Antibody Fv substitutions against a mycobacterial nuclear transport factor 2 family protein

The target is a nuclear transport factor 2 family protein from Mycobacterium sp.: MTDLAGSMGKLLAMWMDRDPQSRRSSIETYLAPDVEFRSPFGQARGYDELEKYSDFLQGKYPGTGFFVDGPVQVIGDYVRLPFVLKEHDGSTVATGQDFLRLAADGRAELMYAFFDE

Starting Fv, numbered sequentially along each chain: VH: DVQLQESGPSLVKPSQTLSLTCSVTGDLISVHLWSWIRKFPGNRLEYMGYVRFMGGAKYNPSLKSRISITRDTSKNQYYLDLNSVTTEDTATYYCANSNLDYWGQGTLVTVSA VL: DIVLTQSPATLSVTPGNSVSLSCRASQSIDVDLHWYQQKSHESPRLLIKYGYVLESGIPSRFRGRGRGTRFRLSINSVETEDFGMYFCQQDYIFPYTFGGGTKLEIK

A model of the two together, with the target as the first chain:
Amino acid sequence: MTDLAGSMGKLLAMWMDRDPQSRRSSIETYLAPDVEFRSPFGQARGYDELEKYSDFLQGKYPGTGFFVDGPVQVIGDYVRLPFVLKEHDGSTVATGQDFLRLAADGRAELMYAFFDE
Amino acid sequence: DVQLQESGPSLVKPSQTLSLTCSVTGDLISVHLWSWIRKFPGNRLEYMGYVRFMGGAKYNPSLKSRISITRDTSKNQYYLDLNSVTTEDTATYYCANSNLDYWGQGTLVTVSA
Amino acid sequence: DIVLTQSPATLSVTPGNSVSLSCRASQSIDVDLHWYQQKSHESPRLLIKYGYVLESGIPSRFRGRGRGTRFRLSINSVETEDFGMYFCQQDYIFPYTFGGGTKLEIK
Repeated sequence: MTDLAGSMGKLLAMWMDRDPQSRRSSIETYLAPDVEFRSPFGQARGYDELEKYSDFLQGKYPGTGFFVDGPVQVIGDYVRLPFVLKEHDGSTVATGQDFLRLAADGRAELMYAFFDE
Repeated sequence: DVQLQESGPSLVKPSQTLSLTCSVTGDLISVHLWSWIRKFPGNRLEYMGYVRFMGGAKYNPSLKSRISITRDTSKNQYYLDLNSVTTEDTATYYCANSNLDYWGQGTLVTVSA
Repeated sequence: DIVLTQSPATLSVTPGNSVSLSCRASQSIDVDLHWYQQKSHESPRLLIKYGYVLESGIPSRFRGRGRGTRFRLSINSVETEDFGMYFCQQDYIFPYTFGGGTKLEIK
């Protein structure tokens, strides 16, 4: 299908996808319905709470997107996903990494976001 | 809900510094970016700049050397300083949050000798 | 800077009729375009965010559409409280910018 780095890039892109229909489609494609998400800014369980968290991020960081920022590492069902948050003018806002557990169908069922301060 | 209120002088002389305060009340947990916008006579709006809750500010390049936006988180206040004003800085000044869905009521500042 | 060009500058309408307002960006801003209403001596009020997402509490007669460089705000069956100024605004690339506005007035 798609390679893991490509899939993880599309997963990251959903956070700042400002088209709500496209965002919901991406969420359903890359995350399990019972996904548990946590970050320093809050947590979300399931699709509806993920969308509210994405709304929060979009308000906090207008004109930005998340991108893969290095090698994606895999151990069994677990993924370490380095990311960068960038403004559209190219400037870096934040960096960090996500820790994911993948379900049998390849969708993320657990996602913890760690920001480099 | 969040409420914003501008305060400061309504009349400033040319070459002086315009200083305004935005006082924020209500649910602060969701507010992360604070903006100043001004509306000139003739209905032209200009986004002046912002400061993030966790630091970092950006200023419209048209104002870069004259503008400063700062905060005092202990008072829930955000400040606009605009140096070396001219009559062309006469405008209604608004503070606003992130997505510009909460605005203060606006304060008219006239720059006149 | 991204220039937002609004047209027409003034739009006269009889209440009950429908209107459409235009906002054109000088380069693609994807969906990062927002619409505001401002009545005399009031603060702007957000109507539509991200091209077409209706803000909570805004009547369903307001509808936005567009992506890229061309955006429209429609008002079906204009009501007397709808008269005033309408502005588009982009937050895709800093500095964020506003359009010059469209005045909606009674015919």

All structures and outcomes here are model predictions, not experimental results.

Candidate 1. Light p.Tyr96Phe removes the hydroxyl from a CDR-L3 ring resting against target Pro62. The substitution is worth a look because it improves predicted binding over the starting design, and it becomes the baseline. Phenylalanine keeps the contact, although heavy Lys58 loses its salt bridge to target Asp89. A less polar ring plausibly suits proline's hydrocarbon surface.

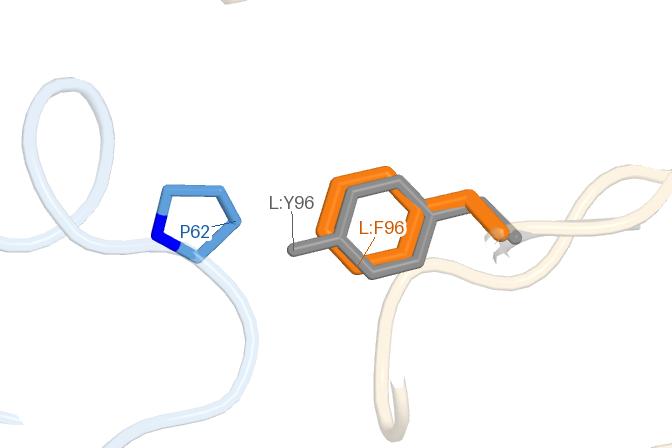
Light p.Tyr96Phe by target Pro62, with the old side chain gray, the new one orange and the target blue. Only one of the repeated predictions is pictured each time, with dashes for its possible hydrogen bonds; the text counts only contacts that most of the models share.

Candidate 2. Light p.Val31Ile (CDR-L1) and light p.Ile93Val (CDR-L3) change residues lying against target Arg18 and His88, respectively. The variant keeps roughly the baseline's predicted affinity and is not adopted. Ile31 additionally reaches target Asp19, while the shorter Val93 only grazes His88. The effects may cancel, or both may be small.

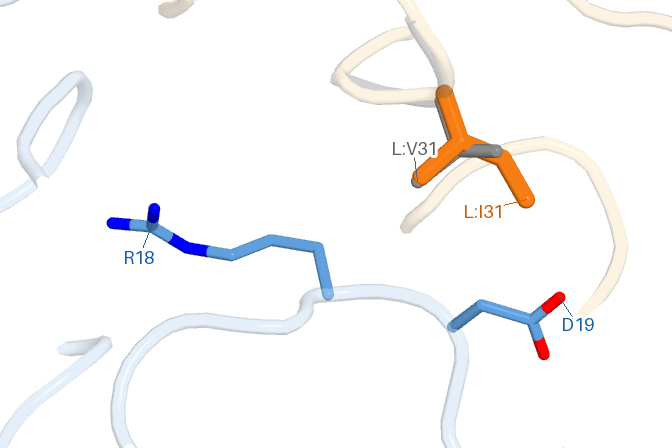
Light p.Val31Ile with target Arg18 and Asp19.

Candidate 3. Heavy p.Met54Glu replaces a CDR-H2 methionine that has no consistent target contact. On assessment, the binder is predicted to outperform the baseline, so Glu54 carries forward. It forms a salt bridge with target Lys60, probably turning an idle position into a useful charge partner.

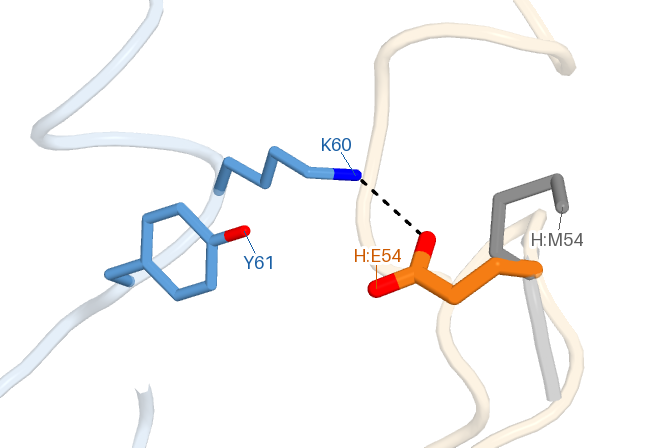
Heavy p.Met54Glu with target Lys60 and Tyr61.

Candidate 4. Light p.Gly51Ser adds a small side chain at a CDR-L2 position without steady target contact. In summary, the prediction is neutral, and the baseline stands. Serine also stays clear of the target, which likely explains the indifference.

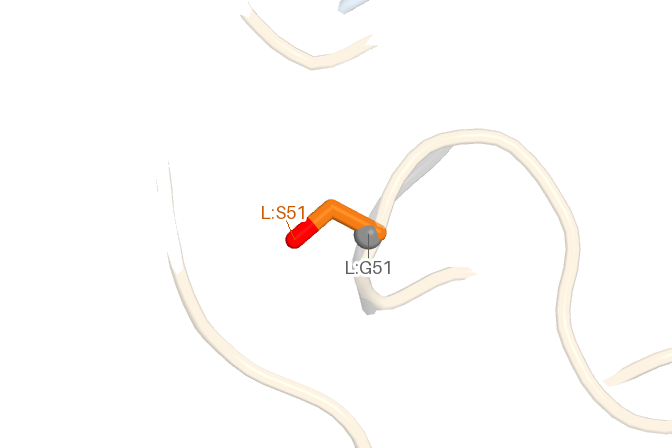
Light p.Gly51Ser, with no target residue close enough to draw.

Candidate 5. Heavy p.Asn99Gln lengthens a CDR-H3 residue that brushes target Gly59, while light p.Ile93Val shortens one lying against target His88. The pair likely makes a much looser binder in the model and is dropped. Gln99 skims target Asp55 and Gly59, and Val93 again grazes His88. Since Val93 is tolerated in candidate 2, suspicion falls on Gln99, but neither is tested alone, and these faint contacts don't explain so large a drop.

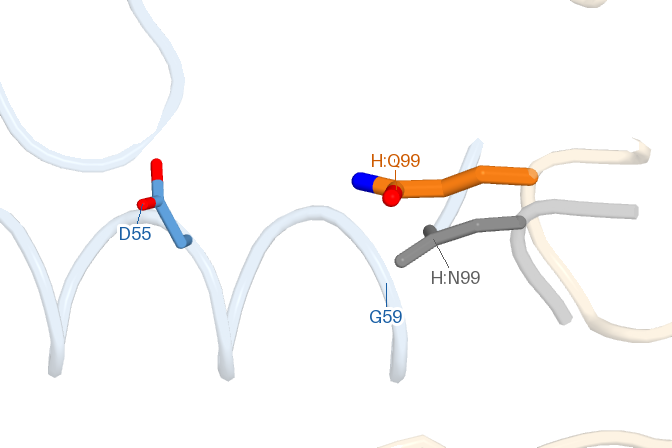
Heavy p.Asn99Gln with target Asp55 and Gly59.

Candidate 6. Heavy p.Ile29Ser alters a CDR-H1 residue with no regular target contact, and heavy p.Ser98Thr alters a CDR-H3 residue that touches target Gly59 and hydrogen-bonds to its backbone. The pair merits a look because it improves predicted binding, and both join the baseline. Neither new residue holds a steady contact, but heavy Asn99 now settles against Gly59 and heavy Lys58 against target Glu87. A subtle repositioning may outweigh the lost hydrogen bond, though neither substitution can take individual credit.

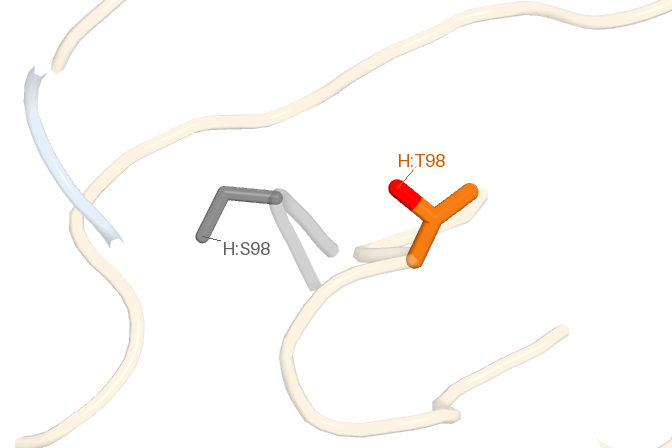
Heavy p.Ser98Thr, with the old binder laid onto the new pose and no target residue close enough to draw.

Candidate 7. Heavy p.Glu54Val replaces the CDR-H2 glutamate paired with target Lys60. This variant loses predicted affinity, so Glu54 stays. Valine makes no lasting contact, just like the original methionine, which supports the idea that the salt bridge is what makes this position useful.

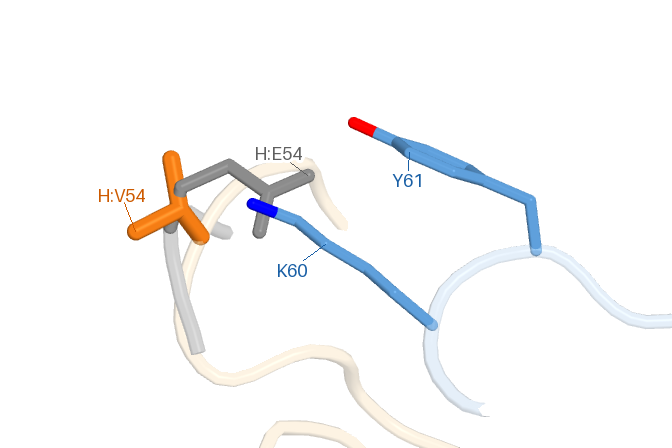
Heavy p.Glu54Val with target Lys60 and Tyr61.

Candidate 8. Heavy p.Lys58Gln neutralizes a CDR-H2 lysine that lies along target Glu87 and forms a salt bridge with it. Once assessed, the binder is predicted to fall far below the baseline and is set aside. No reliable binding pose emerges. Glutamine can hydrogen-bond but cannot balance a negative charge, so the ion pair may be an anchor.

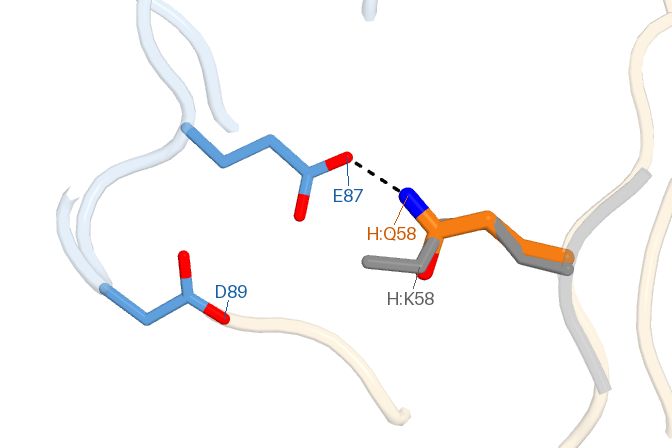
Heavy p.Lys58Gln with target Glu87 and Asp89.

Candidate 9. Heavy p.Trp34Val shrinks a CDR-H1 residue that has no stable target contact. The computed result amounts to a neutral change, and Trp34 remains. Valine doesn't engage the target either. Heavy Thr98 takes over from heavy Asn99 against target Gly59, and light Asp91 stops leaning on target Pro62, apparently at little net cost.

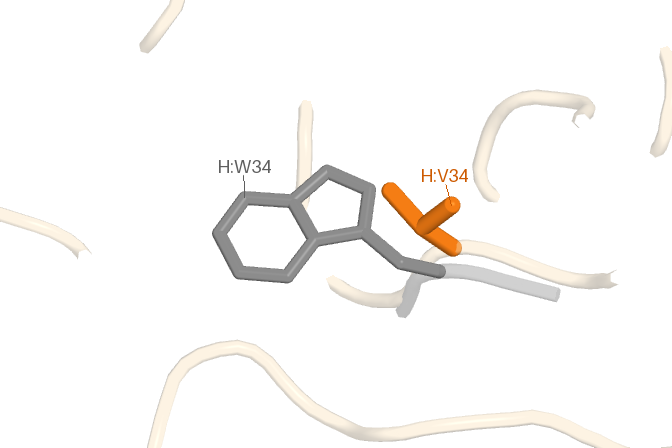
Heavy p.Trp34Val, with no target residue near enough to show.

Candidate 10. Light p.Asp32Asn removes the charge from a CDR-L1 residue in marginal contact with target Arg18 and His88. It likely makes a looser binder, by prediction, and is not kept. Asn32 grazes only Arg18, and light Asp91 loses its side-on contact with target Pro62. Candidate 9 tolerates that same loss, so weaker electrostatic attraction to Arg18 is the more plausible cause.

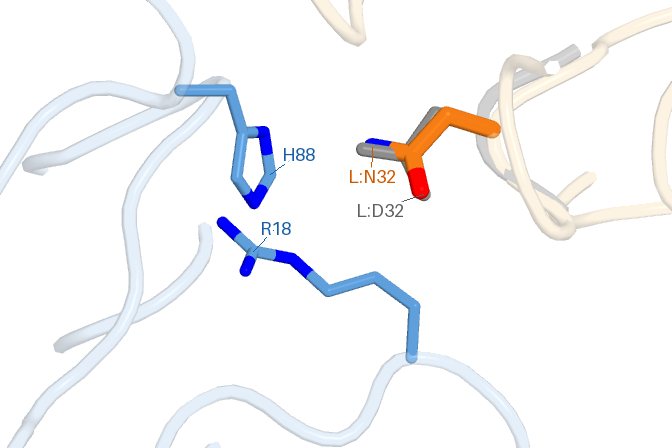
Light p.Asp32Asn with target Arg18 and His88.

Candidate 11. Light p.Tyr92Ile replaces a CDR-L3 tyrosine that presses against target His88 and hydrogen-bonds to it through its own backbone. This one deserves a look because it severely impairs predicted binding, leaving the baseline in place. The model finds no dependable pose. A branched aliphatic side chain probably cannot reproduce the flat surface that tyrosine offers histidine.

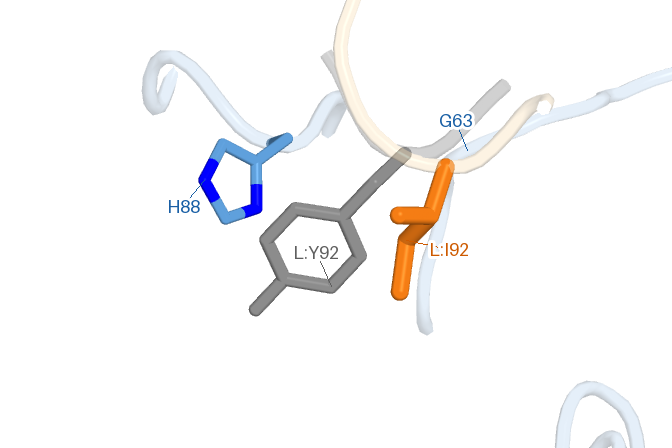
Light p.Tyr92Ile with target Gly63 and His88.

Candidate 12. Light p.Tyr92His puts a smaller, more polar ring in place of the tyrosine against target His88. The variant loses predicted affinity, though less than with isoleucine, and is discarded. His92 preserves the packing and backbone hydrogen bond and adds another hydrogen bond to His88, while light Asp91 eases off target Pro62. A ring seems to preserve the pose, but the extra bond apparently cannot make up for tyrosine's larger surface.

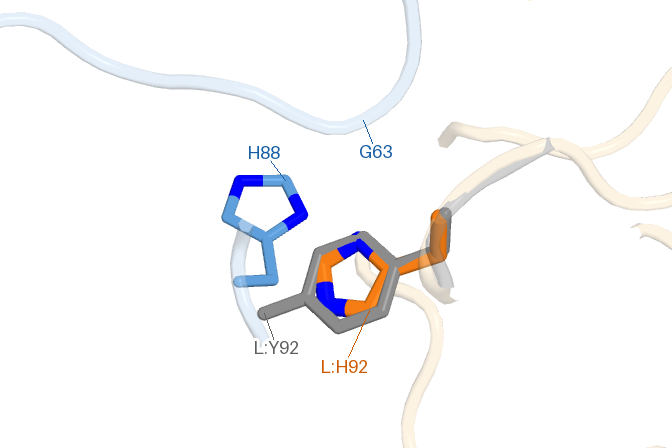
Light p.Tyr92His with target Gly63 and His88.

Candidate 13. Heavy p.Lys58Asn and light p.Tyr92Gln replace the partners of target Glu87 and His88, respectively. Assessed together, they are predicted to underperform the baseline badly, and neither is kept. No trustworthy pose is found. Losing either the charge or the ring could be enough, judging from candidates 8 and 11, but their shares cannot be separated here.

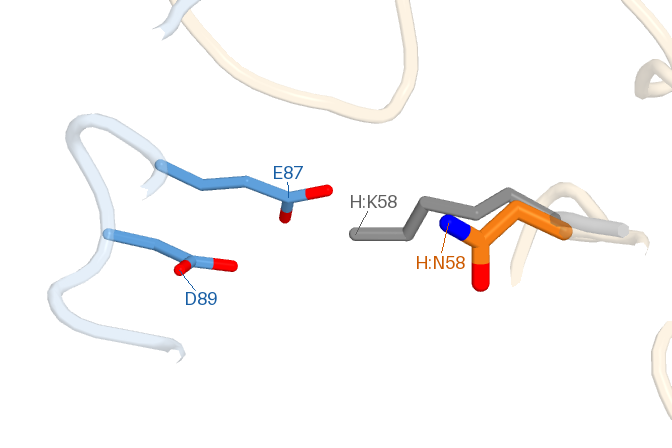
Heavy p.Lys58Asn with target Glu87 and Asp89, the variant laid onto the earlier design's pose.

Candidate 14. Light p.Tyr52Phe takes the hydroxyl off a CDR-L2 tyrosine that hydrogen-bonds to target Asp19 and lies across Asp19, Pro20 and Gln21. The short version is a predicted setback, so tyrosine stays. Phe52 still covers Asp19 and Pro20 but loses Gln21 and the hydrogen bond. Unlike the hydroxyl removed in candidate 1, this one has a polar partner on the target, which probably makes it valuable.

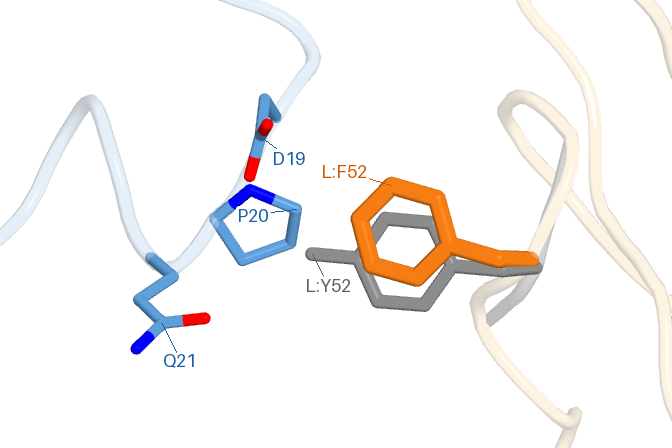
Light p.Tyr52Phe with target Asp19, Pro20 and Gln21.

Candidate 15. Light p.Tyr92Asp swaps the CDR-L3 ring against target His88 for a short acid. The model indicates a far looser binder, and the baseline is unchanged. No convincing pose results. Aspartate lacks a flat aromatic face, and its charge may also be unwelcome near target Glu87 and Asp89.

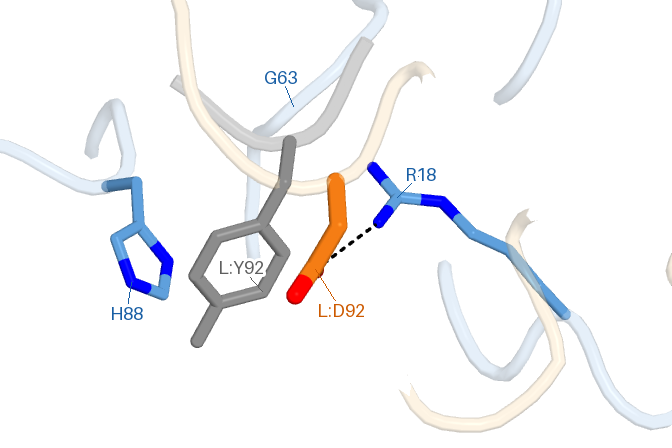
Light p.Tyr92Asp with target Arg18, Gly63 and His88.

Candidate 16. Heavy p.Arg52Met removes the charge from a CDR-H2 residue resting on target Tyr61. It is worth examining because it sharply impairs predicted binding, so Arg52 is retained. Methionine still touches Tyr61, and light Asp32 gains a salt bridge to target Arg18. Heavy Lys58 no longer lies along target Glu87, and heavy Thr98 replaces heavy Asn99 against target Gly59. These shifts hardly account for the drop. Arg52 pairs with Glu87 in the starting design, so its charge may still matter.

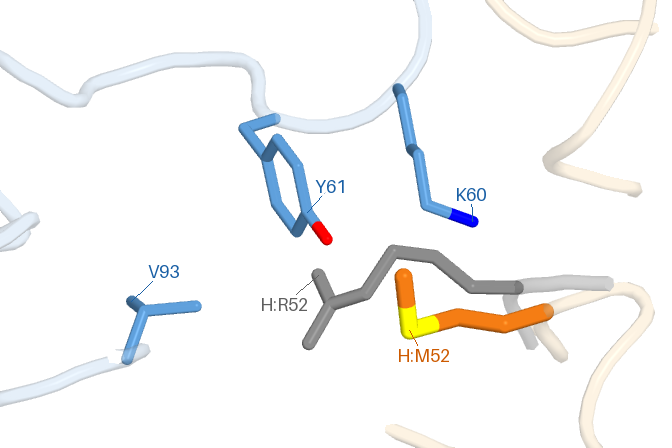
Heavy p.Arg52Met with target Lys60, Tyr61 and Val93.

Candidate 17. Heavy p.His32Phe changes the CDR-H1 ring that sits against target Phe56 and Lys60. The variant loses predicted affinity and is not adopted. Phenylalanine keeps both contacts, light Val31 picks up target Asp19, and light Asp91 slips off target Pro62. The contacts give no clear explanation, though a smaller, polar ring may fit better beside lysine.

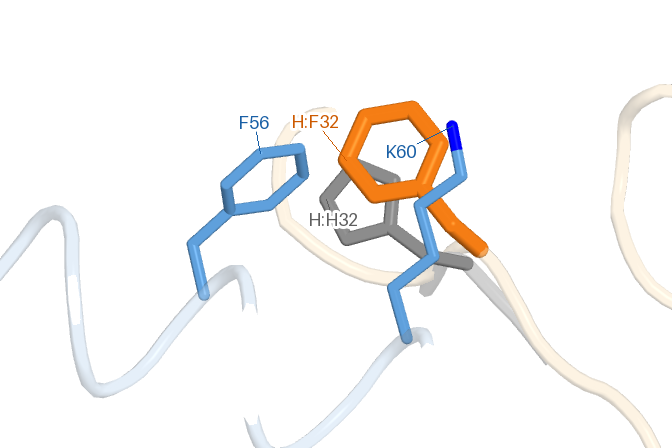
Heavy p.His32Phe with target Phe56 and Lys60.

The best design overall is candidate 6, which combines light p.Tyr96Phe with heavy p.Ile29Ser, p.Met54Glu and p.Ser98Thr. Its interface is confidently modelled, and it is predicted to bind far better than the starting design.

Final sequence: VH: DVQLQESGPSLVKPSQTLSLTCSVTGDLSSVHLWSWIRKFPGNRLEYMGYVRFEGGAKYNPSLKSRISITRDTSKNQYYLDLNSVTTEDTATYYCANTNLDYWGQGTLVTVSA VL: DIVLTQSPATLSVTPGNSVSLSCRASQSIDVDLHWYQQKSHESPRLLIKYGYVLESGIPSRFRGRGRGTRFRLSINSVETEDFGMYFCQQDYIFPFTFGGGTKLEIK

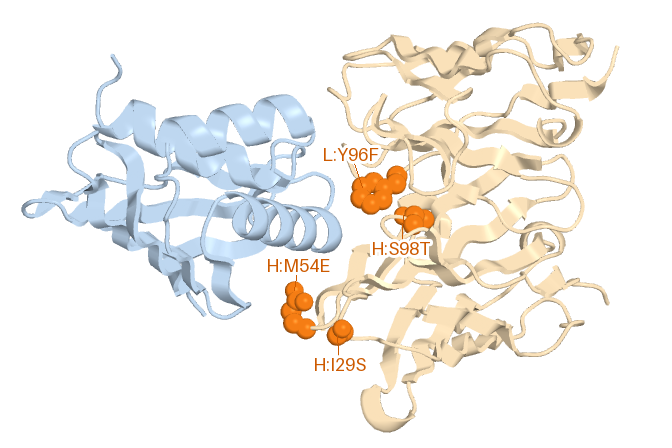
The whole final complex, with the target pale blue, the binder pale orange and side chains that differ from the start as orange spheres.

For this target, the predictions favor matched charges and well-placed rings. Around the target's helix end and loop at Lys60 to Pro62, they favor glutamate at heavy 54 for Lys60, histidine at heavy 32 for Phe56 and Lys60, arginine at heavy 52 against Tyr61, and phenylalanine at light 96 against Pro62. Target Glu87 calls for lysine at heavy 58, and neighboring His88 for a large ring at light 92, with tyrosine the best of those tried. The target's Arg18 to Gln21 stretch prefers an acid at light 32 and a hydrogen-bonding tyrosine at light 52.

The predictions argue most strongly against neutralizing heavy 52 or 58 and against removing the ring at light 92, and they suggest caution about lengthening heavy Asn99. The changes tried at heavy 34 and light 51, neither of which steadily touches the target, make little computed difference.